# Recognition of a DUF2750 protein by a minibinder

The target was a DUF2750 domain-containing protein from Geobacteraceae, possibly a single domain of it. Its site centred on a strand including I31, Y32, A33, M34 and E35. Nearby lay F41, a helix bearing M85, and loops bearing D37, L61, D63 and I88.

Target sequence: MNIDFIGQIIFSQEVQANRQVWVVKGRNENIYAMELDQAGFSLPVWSAKERAVEFLKNTQLLDGELEPHPIGLDLFINIYLSDKMLGINELLINMDGNSAQALVLSLDEFLDAHDIRKAG

Starting binder, 90 residues: SEELFGVSLAVLRRFERIGRRLVAPVLEPGSEVEVEIEPEPEEEEEEELAEGILRFRVTITVRHADGRVRRFIRPAFYDRDTNVIMFFIP

A model of the two together, with the target as the first chain:
Amino acid sequence: MNIDFIGQIIFSQEVQANRQVWVVKGRNENIYAMELDQAGFSLPVWSAKERAVEFLKNTQLLDGELEPHPIGLDLFINIYLSDKMLGINELLINMDGNSAQALVLSLDEFLDAHDIRKAG
Amino acid sequence: SEELFGVSLAVLRRFERIGRRLVAPVLEPGSEVEVEIEPEPEEEEEEELAEGILRFRVTITVRHADGRVRRFIRPAFYDRDTNVIMFFIP
């Protein structure tokens, strides 16, 4: 099992346990997102508050206007990931702010792990 | 020139595309969109960003057919080392 699978397992287990994901919000409650020169948006998410805090501590994006914000798993799946106008194509999971590389989780992989329990 | 505000024209077109997508939900038939990208005005010499990261102000103006005008102002960042744009979704 390579390191990428371990990172995905940890993310999935913590999301399942907490029933929420964390995003980073800026001023005016807007959510931090990335465009990696691809057709869609990549959304950074964290499985725990302390992981988002670590990212903010390590990143040099902005002075003082960013904060971790939880989104309940049901709201995240049914509103944010389902909104075709937002164009979120993938998740960047548990970025720590030290590495230029990010662990990517496709929407299908995320939904397979977390949405099956709600299909019904 | 090949660059404007320290980035290529290709990067500026990506900023424009992002701006248009961010306001797509509020568009009506006949709406016109203008996206302006400018470097964030420097207020202090010691503003600290990571090396290679540029800060921009993106102003999106939506003009509806009936004359209403809405303006959206968002910060955005470009990392020259990774070619990544970082921005905020409403």
């Amino acid at each position: 099992m390579n390191i990428d699978f371990i990172g995905q397992i940890i993310f999935s287990q913590e999301v399942q346990a907490n029933r929420q994901v964390w995003v980073v919000k800026g001023r005016n409650e807007n959510i931090y997102a990335m465009e990696l020169d691809q057709a869609g948006f990549s959304l950074p998410v964290w499985s725990a508050k302390e992981r988002a805090v670590e990212f903010l501590k390590n990143t040099q994006l902005l002075d003082g206007e960013l904060e971790p914000h939880p989104i309940g798993l049901d709201l995240f799946i049914n509103i944010y990931l389902s909104d075709k106008m937002l164009g979120i194509n993938e998740l960047l999971i548990n970025m720590d702010g030290n590495s230029a590389q990010a662990l990517v989780l496709s929407l299908d992989e995320f939904l397979d792990a977390h949405d099956i329990r709600k299909a019904g | 020139s090949e660059e404007l505000f320290g980035v290529s024209l290709a990067v500026l077109r990506r900023f424009e595309r992002i701006g248009r997508r961010l306001v797509a939900p509020v568009l009506e038939p006949g709406s016109e969109v203008e996206v302006e990208i400018e470097p964030e005005p420097e207020e202090e010499e010691e503003e600290e960003l990571a090396e290679g990261i540029l800060r921009f102000r993106v102003t999106i103006t939506v003009r509806h057919a009936d004359g209403r005008v809405r303006r959206f102002i968002r910060p955005a960042f470009y990392d020259r080392d990774t070619n990544v744009i970082m921005f905020f979704i409403p």

The binder's fourth strand paired with the target strand, with its first helix alongside. Every structure and effect described here came from computational prediction, with no laboratory measurement. Each step mutated the best design so far and was compared with it; only improvements were carried forward.

## Step 1: A24G+A50E+I85K

Binder A24, in the first helix, had no steady contact. Loop residue A50 and fourth-strand I85 made backbone hydrogen bonds to target Q60 and E35, respectively. Predicted affinity fell sharply, and no reliable complex emerged. Glycine can destabilise a helix and the new charges may have fitted poorly, but no mutation could be singled out.

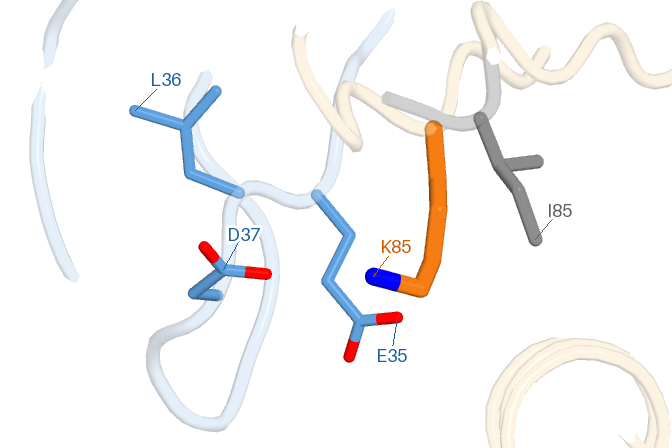
I85K near target E35, L36 and D37, with the old side chain gray, the new one orange and target residues blue. Only one of the repeated predictions is pictured each time, with dashes for its possible hydrogen bonds; the text goes by what most predictions agree on, which may be fewer bonds.

## Step 2: R14Q+I85K

Binder R14, in the first helix, formed salt bridges with target E35 and D37, while I85 paired with the backbone of E35. The variant was expected to be a much weaker binder, and its placement was uncertain. Glutamine cannot form salt bridges, although I85K may also have contributed.

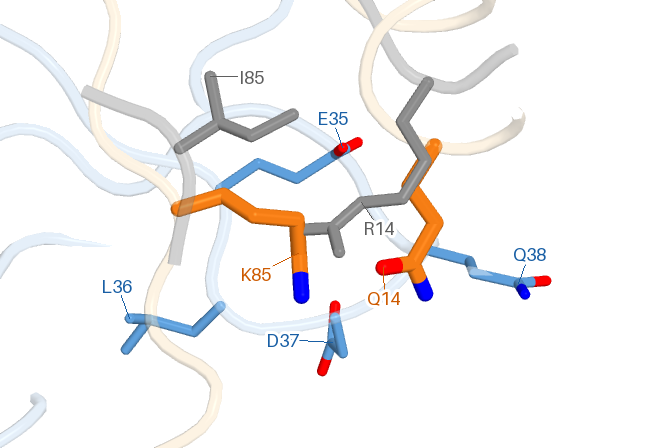
R14Q and I85K with target E35, L36, D37 and Q38.

## Step 3: R21Q

Binder R21, in the first helix, rested against target F41. The mutation was predicted to strengthen binding and was kept. Glutamine retained that contact and added a hydrogen bond to the backbone of target M85, probably because the shorter side chain placed its donor well.

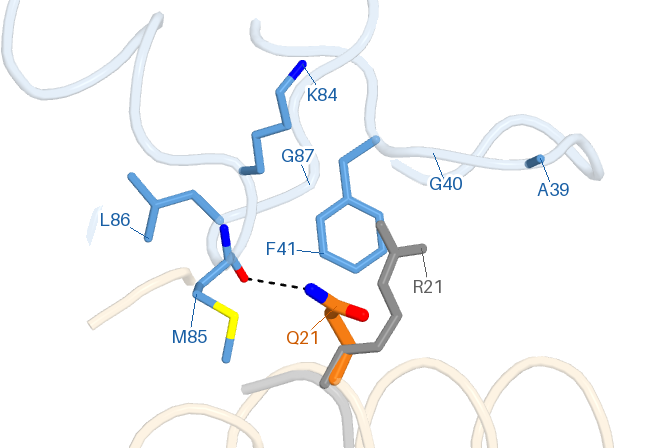
R21Q near target F41, K84, M85 and L86.

## Step 4: R14E

Binder R14 engaged target E35 and D37 and hydrogen-bonded to the E35 backbone. Predicted affinity dropped steeply, leaving no dependable model of the complex. Charge reversal probably turned attraction to this acidic patch into repulsion.

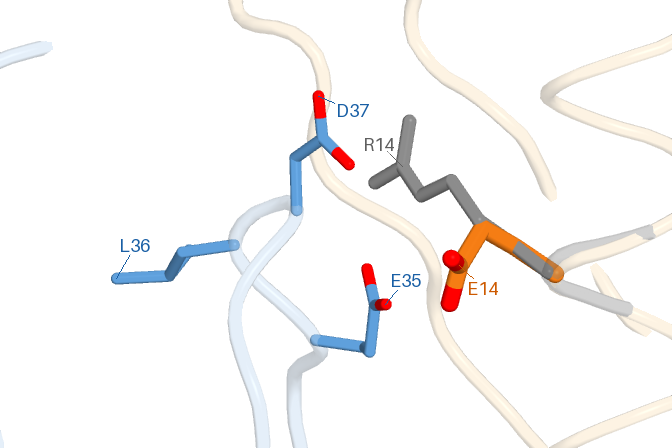
R14E, laid onto the earlier pose, beside target E35, L36 and D37.

## Step 5: F77Y+I89L

Binder F77, in the third strand, touched target D63. Fourth-strand I89 paired with the backbone of target I31 and contacted A33 and F41. The modelled interface improved, and both mutations stayed. Y77 lay against target L62, while L89 kept the old contacts and reached target I88. Leucine may have filled this hydrophobic pocket better, though its effect was not isolated.

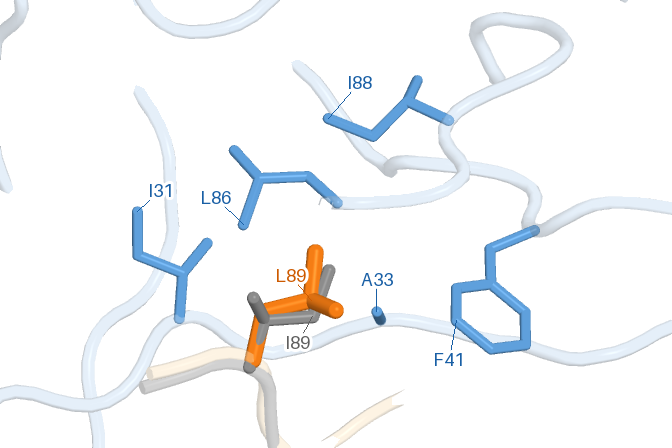
I89L among target I31, A33, F41 and I88.

## Step 6: R17Y+Q21E+L89N

Binder R17, in the first helix, formed a salt bridge with target E35; Q21 bonded to the M85 backbone, and L89 occupied the pocket. The variant was predicted to bind far more weakly and could not be placed reliably. Losing a positive charge, a hydrogen-bond donor and a hydrophobic side chain offered several plausible causes.

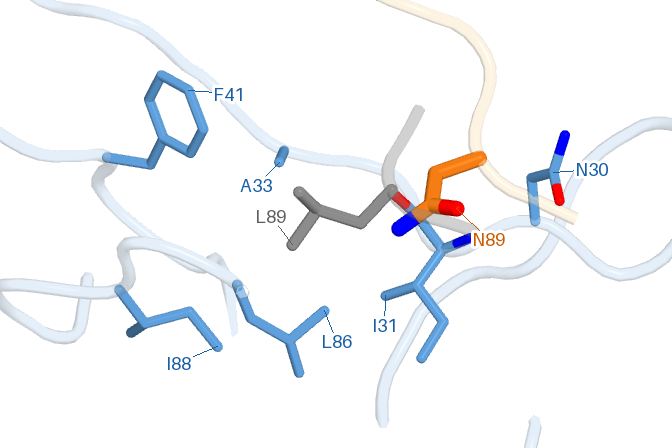
L89N, laid onto the earlier pose, near target A33, F41 and I88.

## Step 7: F15I+A24L+E47T

Binder F15 and E47, in the first and second helices, had no steady contacts, and A24 only grazed target M85. Predicted affinity rose, and all three mutations were retained. L24 settled against M85, and binder I85 gained contact with target E35. I15 and T47 stayed off the interface, making leucine's added hydrophobic contact a likely but unproven cause.

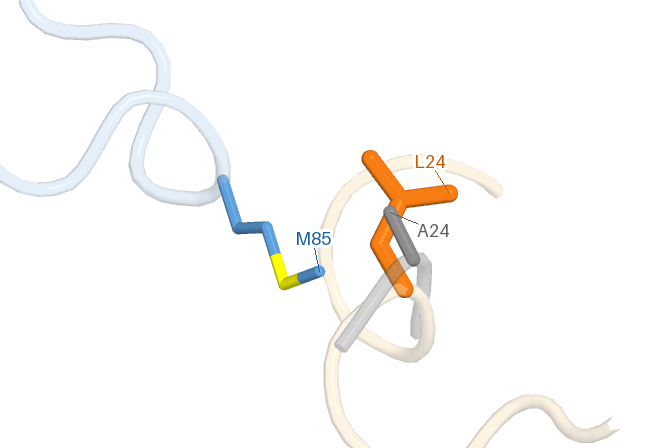
A24L beside target M85.

## Step 8: I15M+Q21R+L24A

Binder I15 lay away from the interface, whereas Q21 and L24 both engaged target M85. The modelled interface deteriorated. R21 lacked the hydrogen bond, A24 hardly reached M85, and M15 made no steady contact. Loosening the hold on M85 was the probable cost.

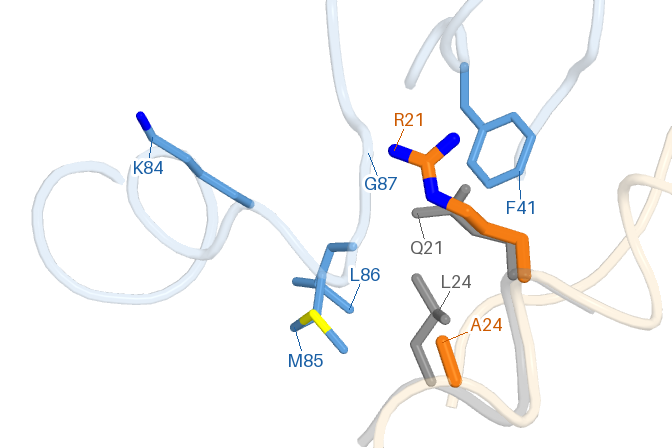
Q21R and L24A near target F41 and M85.

## Step 9: E45A+M86I

Binder E45, in the second helix, had no steady contact; fourth-strand M86 touched target Y32, M34 and L61. Predicted affinity was essentially unchanged. A45 remained uninvolved and I86 lost only L61, suggesting some latitude among hydrophobic residues here.

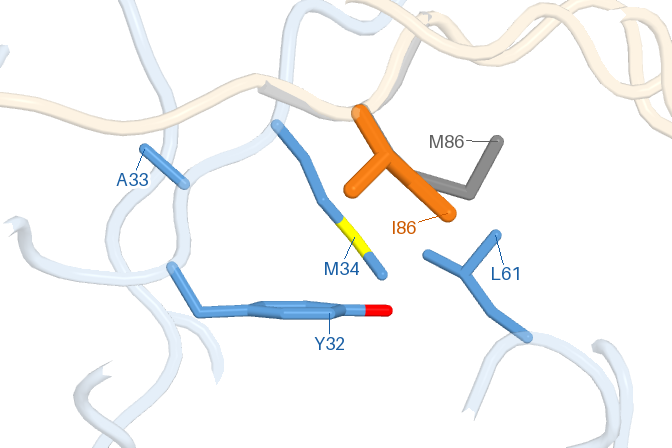
M86I with target Y32, M34 and L61.

## Step 10: Q21T+A50T+F87M

Binder Q21 bonded to target M85, and A50 brushed target Q60 and L61. Fourth-strand F87 paired with target A33 and lay against M34 and F41. The mutations were predicted to weaken binding greatly, and the pose became uncertain. Threonine may have been too short to reach M85, or methionine a poor substitute for the ring.

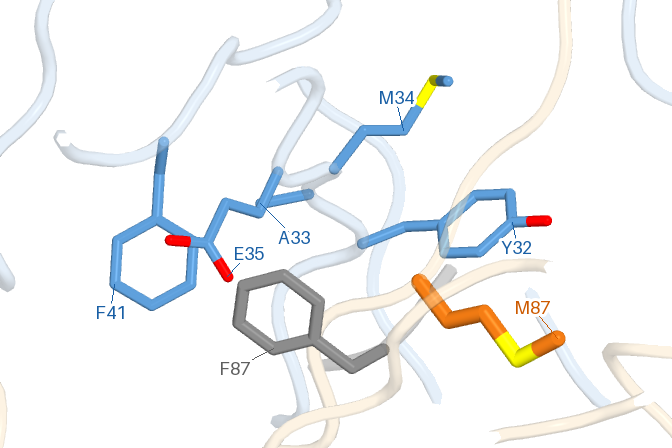
F87M near target A33, M34 and F41.

## Step 11: R17A+Q21R+N83D

Binder R17 engaged target E35, Q21 bonded to M85, and fourth-strand N83 hydrogen-bonded to target D37. The modelled interface deteriorated markedly. A17 lost its salt bridge, R21 switched to the backbone of target K84, and D83 lost its hydrogen bond. Binder R14 also released D37, suggesting wider disruption at the acidic patch.

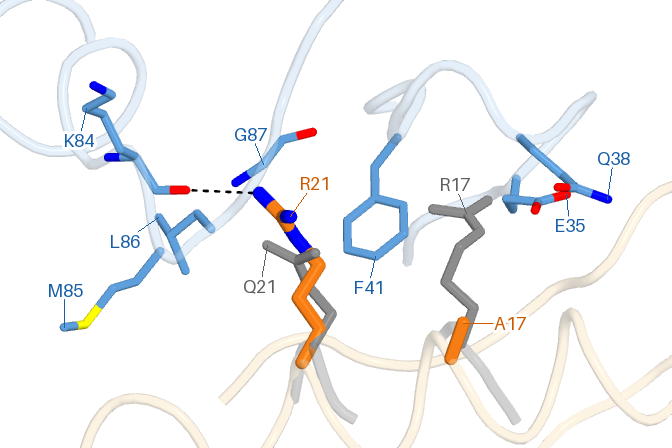
R17A and Q21R with target E35, F41, K84 and M85.

## Step 12: R17W+L49H+F87D

Binder R17 engaged target E35, second-helix L49 skimmed Q60, L61 and D63, and F87 covered A33, M34 and F41. Predicted affinity plunged, with no trustworthy pose. Burying aspartate in a hydrophobic spot was probably costly, but the lost arginine could also have been responsible.

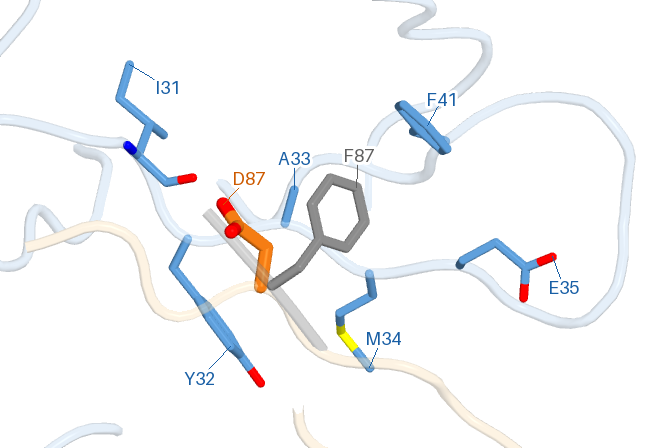
F87D, laid onto the earlier pose, among target A33, M34, E35 and F41.

## Step 13: R17A

Binder R17 formed its salt bridge with target E35. The variant was expected to be a far weaker binder. A17 made no steady contact, the pose shifted, and binder N83 lost target D37. The salt bridge apparently helped position the binder, and its loss may have sufficed to explain step 11.

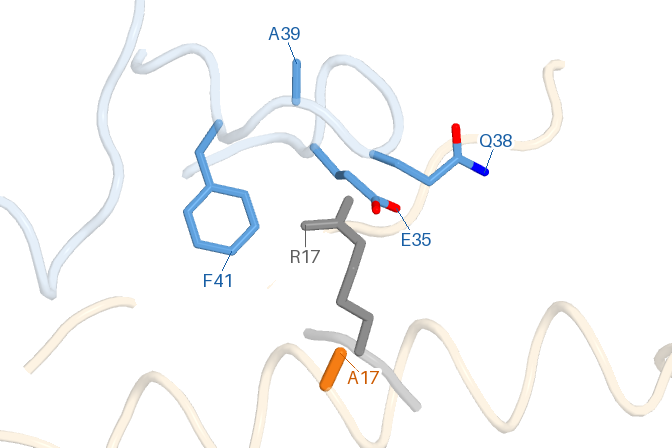
R17A near target E35, Q38 and F41.

## Step 14: L89F

Binder L89 sat against target A33, F41 and I88. Phenylalanine was predicted to weaken binding. It reached target I31, L43 and L86 but lost F41, and binder L24 left target M85. The ring may have been too bulky to fit without disturbing neighbouring contacts.

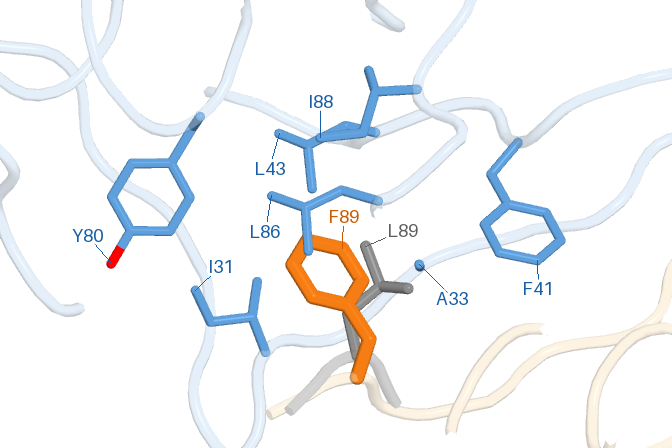
L89F among target I31, A33, F41, L43, L86 and I88.

## Step 15: L89K

Binder L89 filled the pocket formed by target A33, F41 and I88. The variant was predicted to bind much more weakly, and no convincing complex formed. These nonpolar residues probably could not compensate for burying lysine's charge.

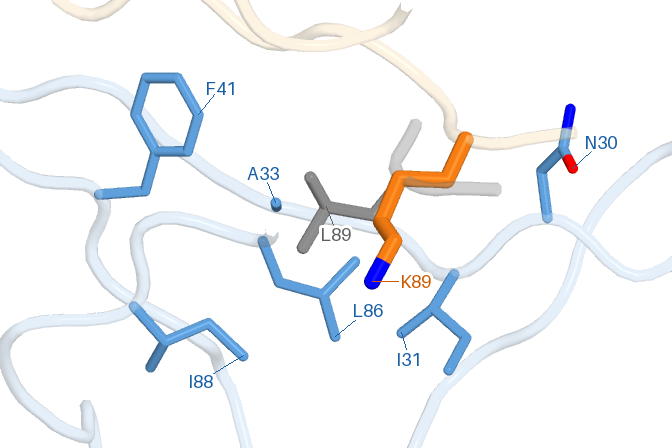
L89K, laid onto the earlier pose, near target A33, F41 and I88.

## Step 16: R14E+F88L+P90F

Binder R14 engaged target E35 and D37. Fourth-strand F88 contacted target G26, N30, I31, Y32 and L66, and terminal P90 grazed N30 and L86. Predicted affinity fell heavily, leaving the placement unresolved. R14E had done as much alone, so little could be learned about the other mutations.

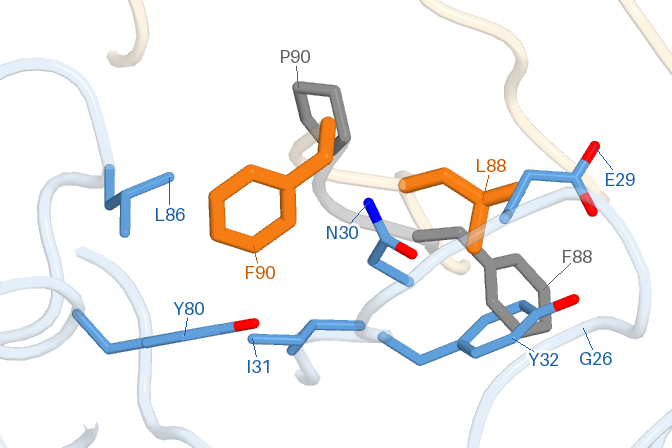
F88L and P90F near target G26, N30, Y32 and L86.

## Step 17: Q21H

Binder Q21 touched target F41 and bonded to the M85 backbone. Predicted affinity held about level. Histidine preserved both interactions and also bonded to the target L86 backbone, although binder L24 lost M85. Either side chain seemed able to serve as the donor.

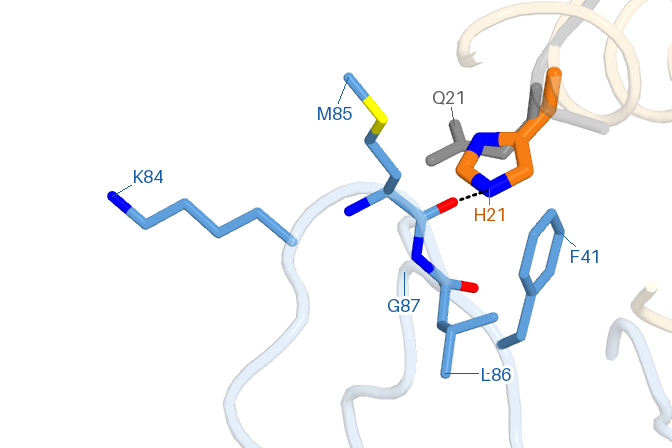
Q21H with target F41, M85 and L86.

## Step 18: R70E+I73V

Binder R70 and I73, in the third strand, had no steady target contacts. The modelled interface was comparable. Neither replacement engaged the target, which probably explained why even a charge reversal was tolerated.

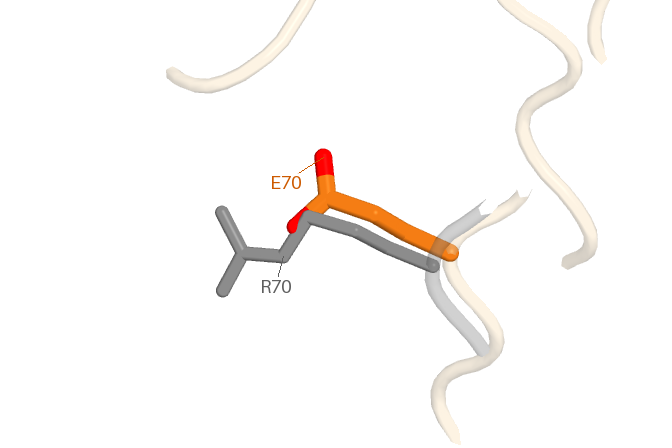
R70E, with no target residue close enough to draw.

## Step 19: R17L+I85V

Binder R17 and I85 both engaged target E35, through a salt bridge and strand pairing, respectively. The mutations were predicted to weaken binding severely. The pose shifted, neither new residue held a steady contact, and binder R55 and N83 lost target D63 and D37. The resemblance to step 13 implicated the missing arginine, without clearing I85V.

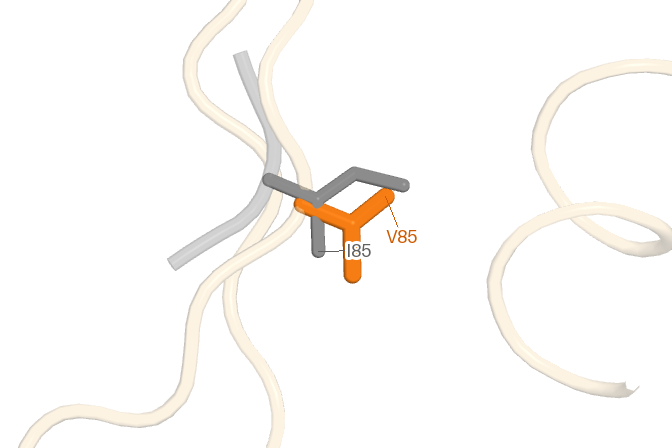
I85V, with the old binder laid onto the new pose and no target residue close enough to draw.

## The resulting design

The best design overall came from step 7 and carried F15I+R21Q+A24L+E47T+F77Y+I89L. It was expected to be a much stronger binder than the starting design, and its interface was modelled with confidence.

Final sequence: SEELFGVSLAVLRRIERIGRQLVLPVLEPGSEVEVEIEPEPEEEEETELAEGILRFRVTITVRHADGRVRRFIRPAYYDRDTNVIMFFLP

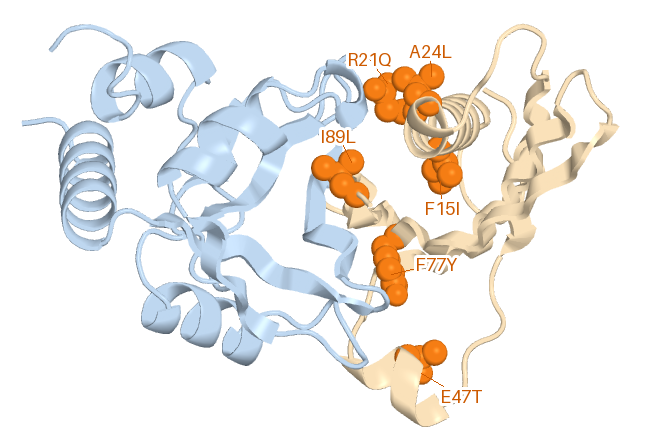
The final complex, with the target pale blue, the binder pale orange and side chains that differ from the start as orange spheres.

## What this target wants from a binder

The predictions favored a strand pairing binder positions 85, 87 and 89 with the backbones of target E35, A33 and I31. Hydrophobic side chains at 84–89 covered this region, including phenylalanines at 87 and 88, though neither was tested alone. Position 89 suited a medium-sized aliphatic residue such as leucine.

On the binder's first helix, they favored R14 facing target E35 and D37, and R17 facing E35. Glutamine or histidine at 21 supplied a donor to the target M85 backbone, and leucine at 24 probably helped by covering that methionine.

The predictions argued against removing either arginine, especially for an acid at 14, and against a charge or bulky ring at 89. Every variant that replaced I85 or F87 also fared poorly, although always alongside other mutations.